Interviewer: The target is a PLAT domain-containing protein from Rhodospirillales: MGKNMFKKILIGMVCLMLFSSSGSASGKFLLNDYSLAVEELSSDGIYKTYSFSYNGSSIGEITSIDLSVRKIQRDKKDNFYFVFAATTGGSGCSEVILVISVTDGQYNLSPSIYFCGGLENAEYIENLDGLYLDGADRSDQKIHYYVNNIGKVKASETEFVENPFF

The starting nanobody, numbered sequentially along its chain, is: QVQLQESGGGLVQAGGSLRLSCAVSGSTFTFDLMGWYRQAPGKQREFVASINIFGVPSYRDSVKGRFTISRDNAKNTVYLQMNSLKPEDTAVYYCNADTIPLGIRGRFYNYWGQGTQVTVSS

Structure prediction before any mutation:
């Protein structure tokens, strides 16, 4: 009879209000008629293996020290953007960012995006039609990434003021 | 087997230049982050420079403006151009490469080379 009621309450609705649980990436995110799920499968020492599935079908696994959700964004066109942060350990980088977008019922995976000084901001910008990621390199210099709705990435040392793919 | 092979080290006078190379063999993927670390005798290994898959570099403050990192993804190779070398740059330089491949059974992979000696005489 434990206190596991919170873990059982995720149901088949649009979960924008249910995304308030912080820190943990595990869960099921209901997106209109679609679902994205993240599930911790196993642990091996300090590493944990996380499984990603879309509409019940596996789309990949990741092994990292931790995985958290930094942002979930729905745009006016019913595209969804999920910003996951993986902690890799070691002295290399503090965070690796994984973006999953869902457009027209199809998921898209970005390349891994390294923020060795940490992710500072993840913001959807409607007039750029994409997700803007801002953070720092190992020397605390600013770096900016744009991730479009199909997971393509551009990097810049300055802020994006227009869609870099047009 | 994934192997990282450094080359280009050697002995150089202060103020001189060297270009290090690190070639990756045995990999079916392009690494997300590649870089260089160095270790002088009796000291901890320290970060020198890194470059991500998008070509964005990062540098230790003491080498900014003197060192330039670059990569060639087609050759799976990373380079370190070292200019205006100082005696305090003397160390063994190690290549490092990291990846977390997505969409497949992904795991954090971290690989190191065996190192190449750089000696800067005054």
């Amino acid at each position: 009879m434990g206190k596991n009621m919170f873990k059982k309450i995720l149901i088949g609705m649009v979960c924008l209000m249910l995304f308030s649980s912080s820190g943990s990436a595990s869960g099921k995110f209901l997106l209109n008629d679609y679902s994205l799920a993240v599930e911790e499968l196993s642990s091996d020492g300090i590493y944990k293996t996380y499984s990603f599935s879309y509409n019940g079908s596996s789309i990949g696994e990741i092994t990292s020290i931790d995985l958290s959700v930094r942002k979930i964004q729905r745009d006016k066109k019913d595209n969804f953007y999920f910003v996951f942060a993986a902690t890799t350990g070691g002295s290399g980088c503090s965070e690796v960012i994984l973006v999953i977008s869902v457009t027209d019922g199809q998921y898209n995976l970005s390349p891994s995006i390294y923020f060795c000084g940490g992710l500072e901001n993840a913001e959807y910008i409607e007039n750029l039609d994409g997700l803007y990621l801002d953070g720092a390199d190992r020397s605390d210099q600013k770096i900016h990434y744009y991730v479009n709705n199909i997971g393509k990435v551009k990097a810049s040392e300055t802020e994006f003021v227009e869609n870099p793919f047009f | 087997q994934v192997q990282l092979q450094e080359s280009g080290g050697g002995l150089v006078q202060a103020g001189g230049s060297l270009r290090l190379s690190c070639a990756v063999s045995g990999s079916t993927f392009t690494f997300d982050l590649m870089g260089w670390y160095r270790q002088a005798p009796g000291k901890q290994r320290e970060f020198v420079a890194s470059i991500n898959i998008f070509g964005v570099p990062s540098y230790r403050d003491s080498v900014k403006g003197r060192f330039t990192i670059s990569r060639d993804n087609a050759k799976n190779t990373v380079y370190l151009q070292m200019n205006s070398l100082k005696p305090e740059d003397t160390a063994v330089y190690y290549c490092n490469a990291d990846t977390i491949p997505l969409g497949i059974r992904g795991r954090f992979y971290n690989y190191w080379g065996q190192g190449t000696q750089v000696t800067v005489s005054s």

Designer: Every structure and binding change discussed here is a computational prediction rather than an observation.

Interviewer: How would you describe the impact of the binder edit I100L on binding?

Designer: Positive, the prediction says, so this variant becomes the parent. The starting design has no reliable placement on the target. Now L100, in CDR3, rests against target I62 and V96, and its backbone hydrogen-bonds to target S112. Leucine branches farther from the backbone than isoleucine, which may suit this hydrophobic patch.

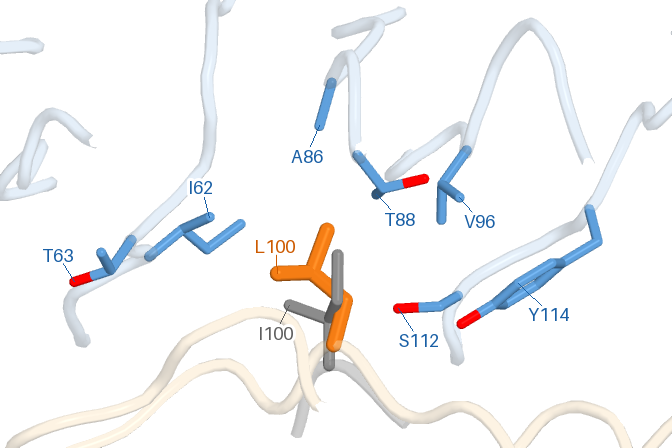
I100L beside target I62, V96 and S112, with the old side chain gray, the new one orange and target residues blue. In every panel, a dashed line is a polar contact in that particular model; the text counts only contacts that most of the models share.

Interviewer: Do D32H, L33W, L100H and R107H together favour or disfavour binding?

Designer: They are predicted to disfavour it strongly, so the parent stays. In the parent, D32 and L33 of CDR1 lie against target Y114, and R107 of CDR3 against target T63. The variant has no dependable pose. A polar histidine may suit the hydrophobic site of L100 poorly, but any of the edits could be responsible.

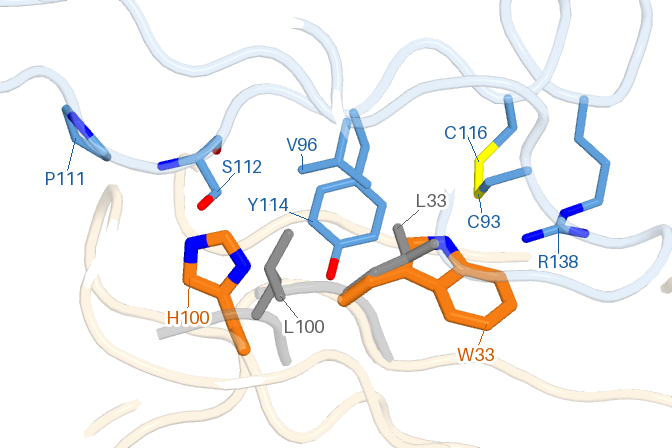
L100H and L33W laid onto the parent's pose, near target V96, S112 and Y114.

Interviewer: Tighter or looser binding after L102V?

Designer: Much looser, as modelled, and the edit is dropped. L102 in CDR3 spans target F52, G60, E61, I62 and L109. With valine, no convincing complex forms. Valine is also hydrophobic, so its shorter reach or different branching is the likely problem.

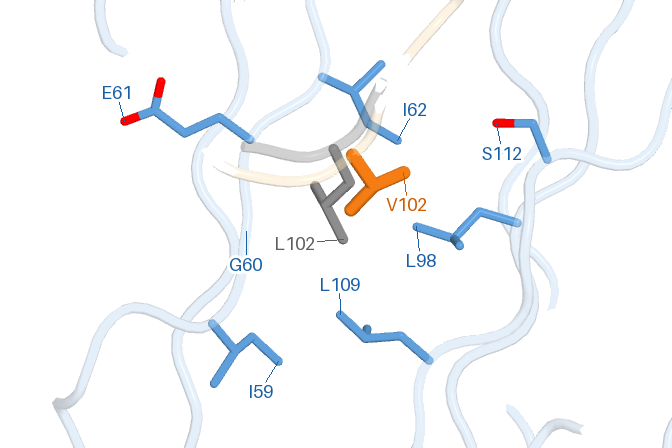
L102V near target G60, E61, I62 and L109.

Interviewer: What impact do D98E and L102F have?

Designer: A positive one on predicted binding, and both are carried forward. F102 keeps target F52, G60 and L109, trading E61 and I62 for I59. An aromatic ring plausibly suits that largely nonpolar surface. Also in CDR3, binder D98 sits against target Y114, whereas E98 only grazes it and C93. Neither edit can be credited alone.

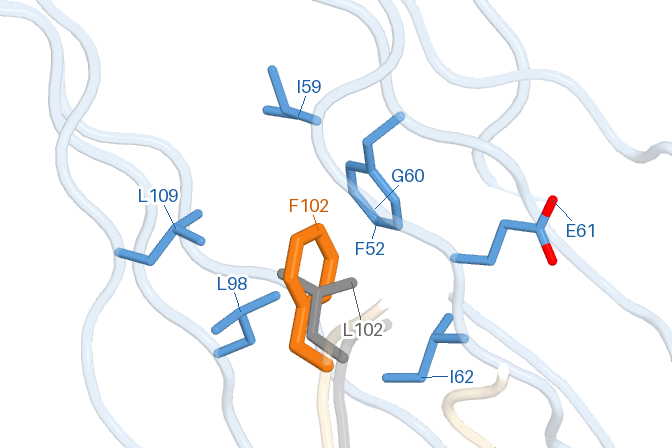
L102F among target F52, I59, G60 and L109.

Interviewer: Comment on whether S58N with T99K favours binding.

Designer: The model says it does, making this the parent. In CDR2, S58 hydrogen-bonds to target D137. The longer N58 lies against target C116 and D137 and bonds to the backbone of R138 instead. Binder position 99 just brushes target Y114 either way.

Elsewhere, binder L33, Y37 and V56 gain contact with target C93, S91 and Y145 respectively, while CDR3 loses backbone hydrogen bonds to target S112 and T63. These mixed changes don't single out a cause.

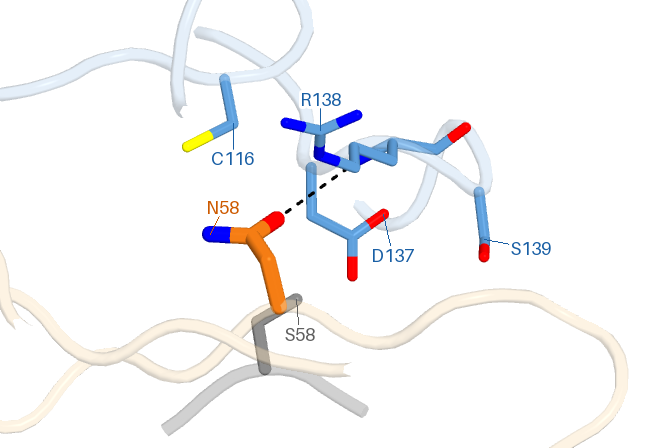
S58N beside target C116, D137 and R138.

Interviewer: Is binding tighter or looser with D32Y and F54Y?

Designer: Far looser in the prediction, so neither is kept. F54 in CDR2 nestles among target P111, I113, Y145 and V153, and binder D32 leans on target Y114. The variant cannot be placed reliably. A hydroxyl may be unwelcome in the mostly nonpolar site of F54, or a ring may be too bulky at position 32.

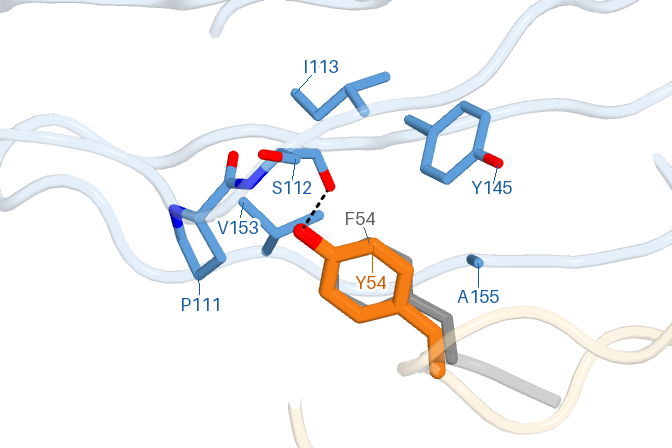
F54Y among target P111, I113, Y145 and V153.

Interviewer: How would you describe the impact of D32I alone?

Designer: Strongly negative, by the prediction, and the parent stands. Replacing the aspartate beside target Y114 is enough to lose a credible pose. Its carboxylate may matter to that neighbourhood or to the shape of CDR1, though a simple packing contact doesn't explain so large an effect.

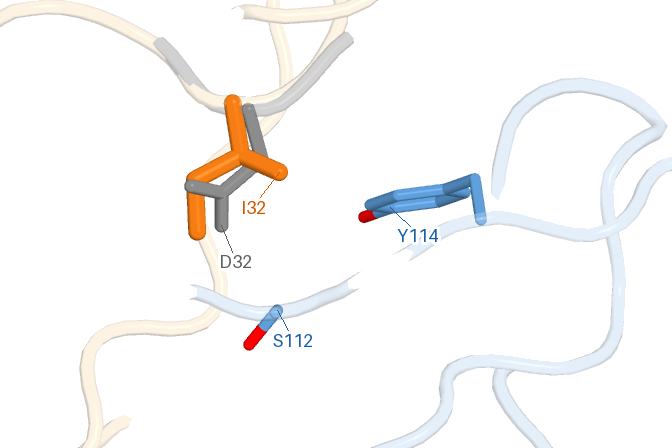
D32I near target S112 and Y114.

Interviewer: Do D32N, N52T, E98D and K99Q favour or disfavour binding?

Designer: They heavily disfavour computed binding and are discarded. In the parent, N52 of CDR2 hydrogen-bonds to target Y145, and E98 now lies on target G90 and bonds to the backbone of S91. Shorter side chains might not reach those partners. But D32 also loses its charge and K99 changes, so the loss of a clear pose has no single explanation.

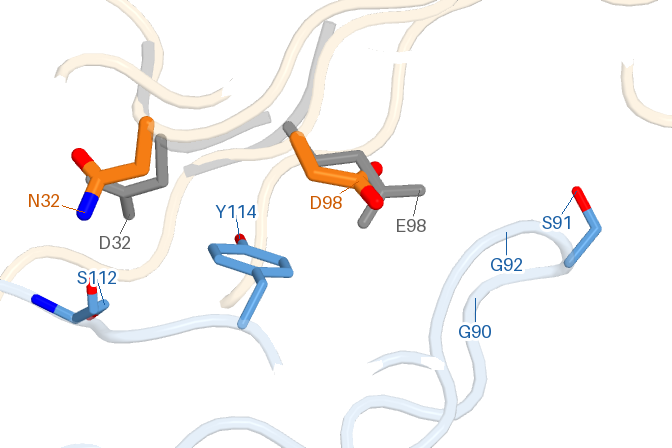
E98D and D32N near target G90, S91 and Y114.

Interviewer: Tighter or looser after S50M and F54M?

Designer: Much looser, the model suggests, so the parent is unchanged. S50 in CDR2 only skims target C116, while F54 fills the site around target I113 and Y145. The variant has no trustworthy pose. Flexible methionine may replace a flat ring poorly, or may crowd the interface at position 50.

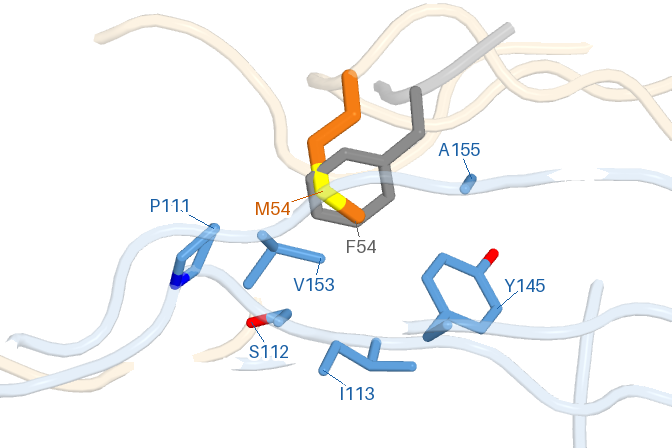
F54M among target P111, I113, Y145 and V153.

Interviewer: What is the impact of P101K?

Designer: Positive for predicted binding, and it joins the parent. Proline and lysine alike make only glancing contact with target E61 and I62. Elsewhere, binder L100 regains its backbone hydrogen bond to target S112, binder Y37 gains a bond to target R138, and binder K64 loses one to target Q141. Removing proline may let the CDR3 backbone settle better, since the lysine forms no evident salt bridge.

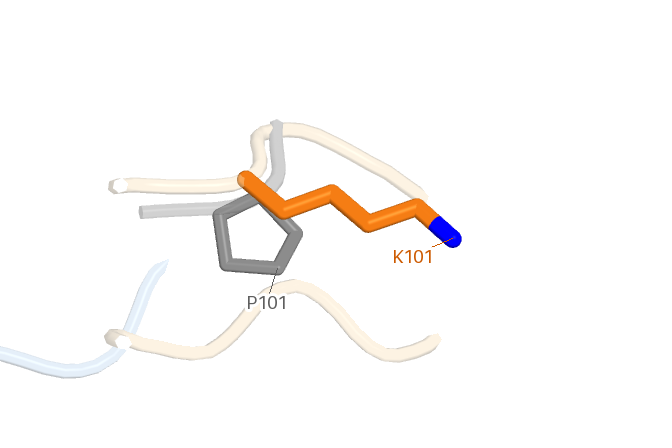
P101K, with no target residue close enough to be drawn.

Interviewer: Comment on whether F102K favours or disfavours binding.

Designer: It is expected to disfavour it severely and is left behind. F102 by now covers target F52, I59, G60, I62, L98 and L109. With lysine, no reliable pose remains. Burying a charge there is probably costly. Together with the valine result, this suggests the site needs a side chain both hydrophobic and large.

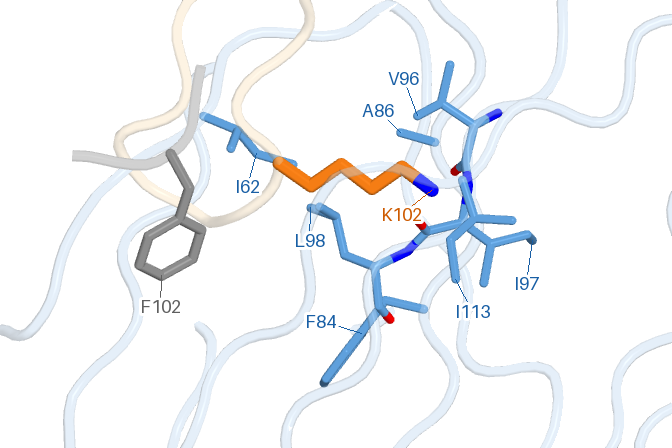
F102K laid onto the parent's pose, near target I62, V96 and L98.

Interviewer: Tighter or looser with F31M and N110D?

Designer: Neither, really, in the prediction, so the parent stays. Position 31 in CDR1 has no lasting target contact with either side chain. N110 in CDR3 skims target G90 and S91, whereas D110 hydrogen-bonds to the side chain and backbone of S91. Binder D32 also gains a bond to target Y114. These bonds bring no clear benefit, perhaps because they replace bonds to water.

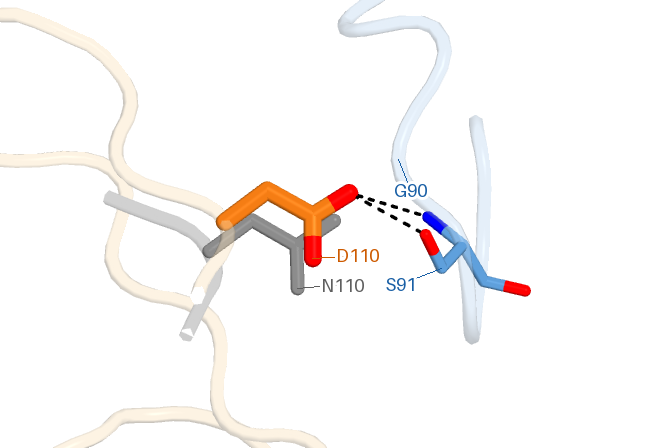
N110D beside target G90 and S91.

Interviewer: How would you describe the impact of F31M, N52D, N58S and N110D together?

Designer: Positive, as computed, and all are carried forward. Binder D52 keeps the hydrogen bond to target Y145, now with a charged acceptor. Restoring binder S58 gives up contacts with target R138 and Q141 but recovers the bond to D137. M31 stays off the target, and D110 again bonds to target S91.

Binder D32, G106 and W112 gain hydrogen bonds to target Y114, T63 and S91 respectively. Binder Y37 loses its bonds to target S91 and R138, and binder V56 leaves target I143. Since F31M and N110D were neutral as a pair, the gain probably involves the CDR2 edits, alone or combined with them.

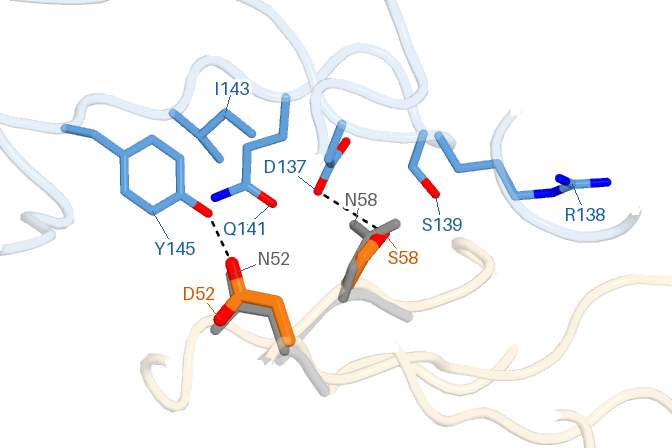
N58S and N52D near target D137, R138 and Y145.

Interviewer: Do G103Y and R107S favour or disfavour binding?

Designer: They disfavour it in the model, and neither is adopted. In CDR3, Y103 preserves glycine's backbone pairing with target E61. R107 lightly touches target I62 and T63, and S107 only T63. However, binder L100 loses contact with target I62, and binder G106 loses its backbone pairing with target T63. Either edit could be shifting the loop along that strand.

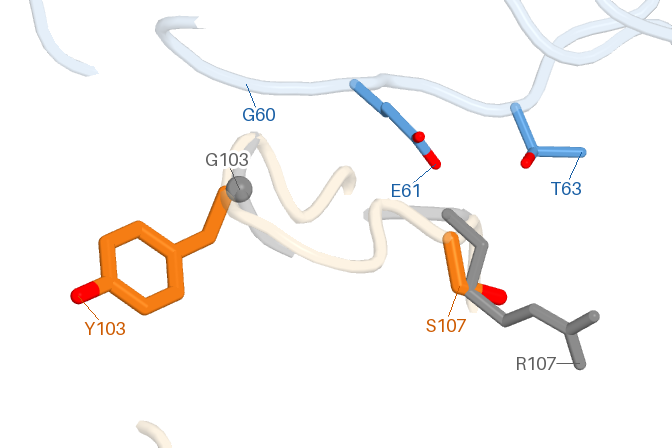
G103Y and R107S beside target G60, E61 and T63.

Interviewer: Tighter or looser after L100V?

Designer: Looser, by the prediction, so leucine stays. L100 contacts target I62, V96 and L98, and its backbone bonds to target S112 and Y114. Valine keeps I62 and V96 but loses the rest, and binder F102 also leaves target I62. Like the original isoleucine, valine branches next to the backbone, so shape seems to matter here as well as size.

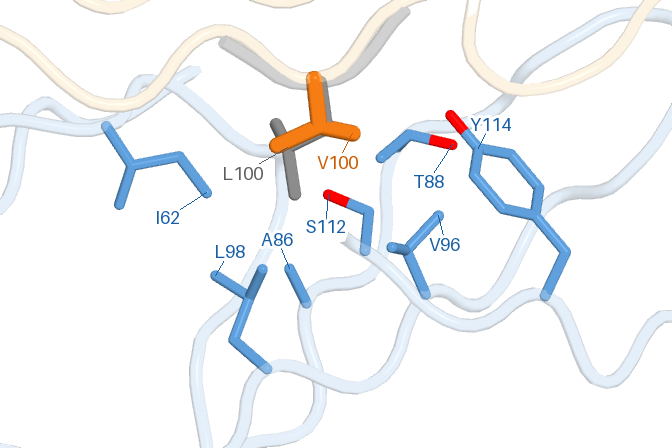
L100V among target I62, V96, L98, S112 and Y114.

Interviewer: What is the impact of G106Y?

Designer: Very negative for modelled binding, and it is not kept. Y106 retains one hydrogen bond to target T63 but loses glycine's backbone-to-backbone pairing with it. New contact between binder R107 and target T63 evidently doesn't compensate. Glycine may allow a loop geometry that tyrosine cannot easily adopt.

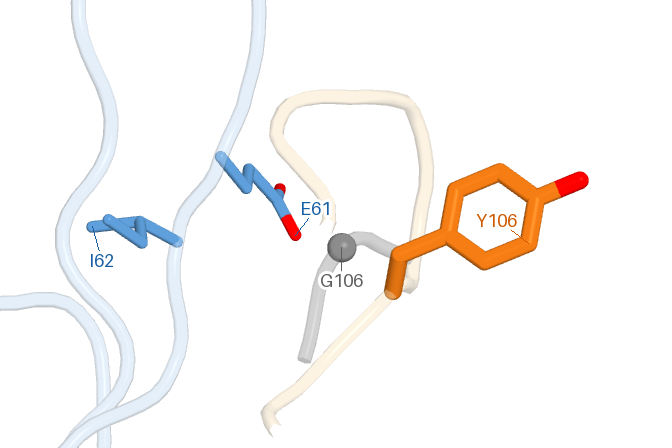
G106Y near target E61 and I62.

Interviewer: Which design comes out best overall?

Designer: The parent carrying F31M, N52D, D98E, T99K, I100L, P101K, L102F and N110D, with position 58 back at serine. It has a confidently modelled interface and far better predicted binding than the start.

Its sequence is: QVQLQESGGGLVQAGGSLRLSCAVSGSTFTMDLMGWYRQAPGKQREFVASIDIFGVPSYRDSVKGRFTISRDNAKNTVYLQMNSLKPEDTAVYYCNAEKLKFGIRGRFYDYWGQGTQVTVSS

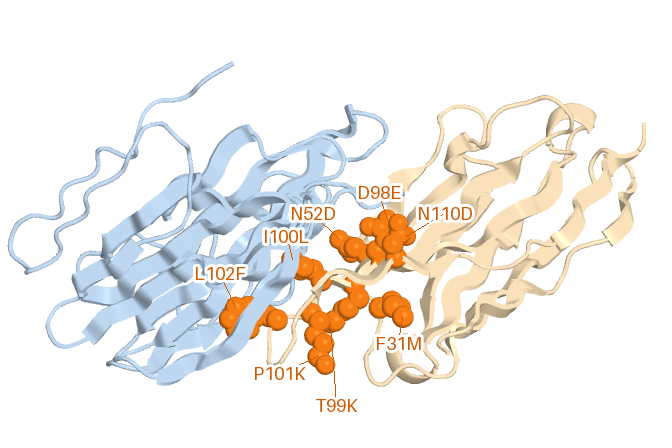
The whole final complex, with the target pale blue, the binder pale orange and side chains that differ from the start as orange spheres.

Interviewer: What does this target want from a binder?

Designer: The predictions favour hydrophobic anchors in CDR3: leucine at 100 against target I62, V96 and L98, and a large nonpolar residue such as phenylalanine at 102 against target F52, I59 and L109. Nearby, binder G103 and G106 pair through their backbones with target E61 and T63, and lysine is preferred to proline at 101. Binder F54 appears to be another anchor, among target P111, I113, Y145 and V153, although it never changes alone.

Around these, the favoured design places polar partners: binder D32 for target Y114, D52 for target Y145, S58 for target D137, and E98 and D110 for the target loop around S91. Framework Y37 and F47 rest on target R138, and framework W112 on target S91.

The predictions argue against valine or isoleucine at binder position 100, valine or lysine at 102, and tyrosine at 106. They also favour leaving D32 in place, since every variant replacing it fares far worse, though only isoleucine is tried alone.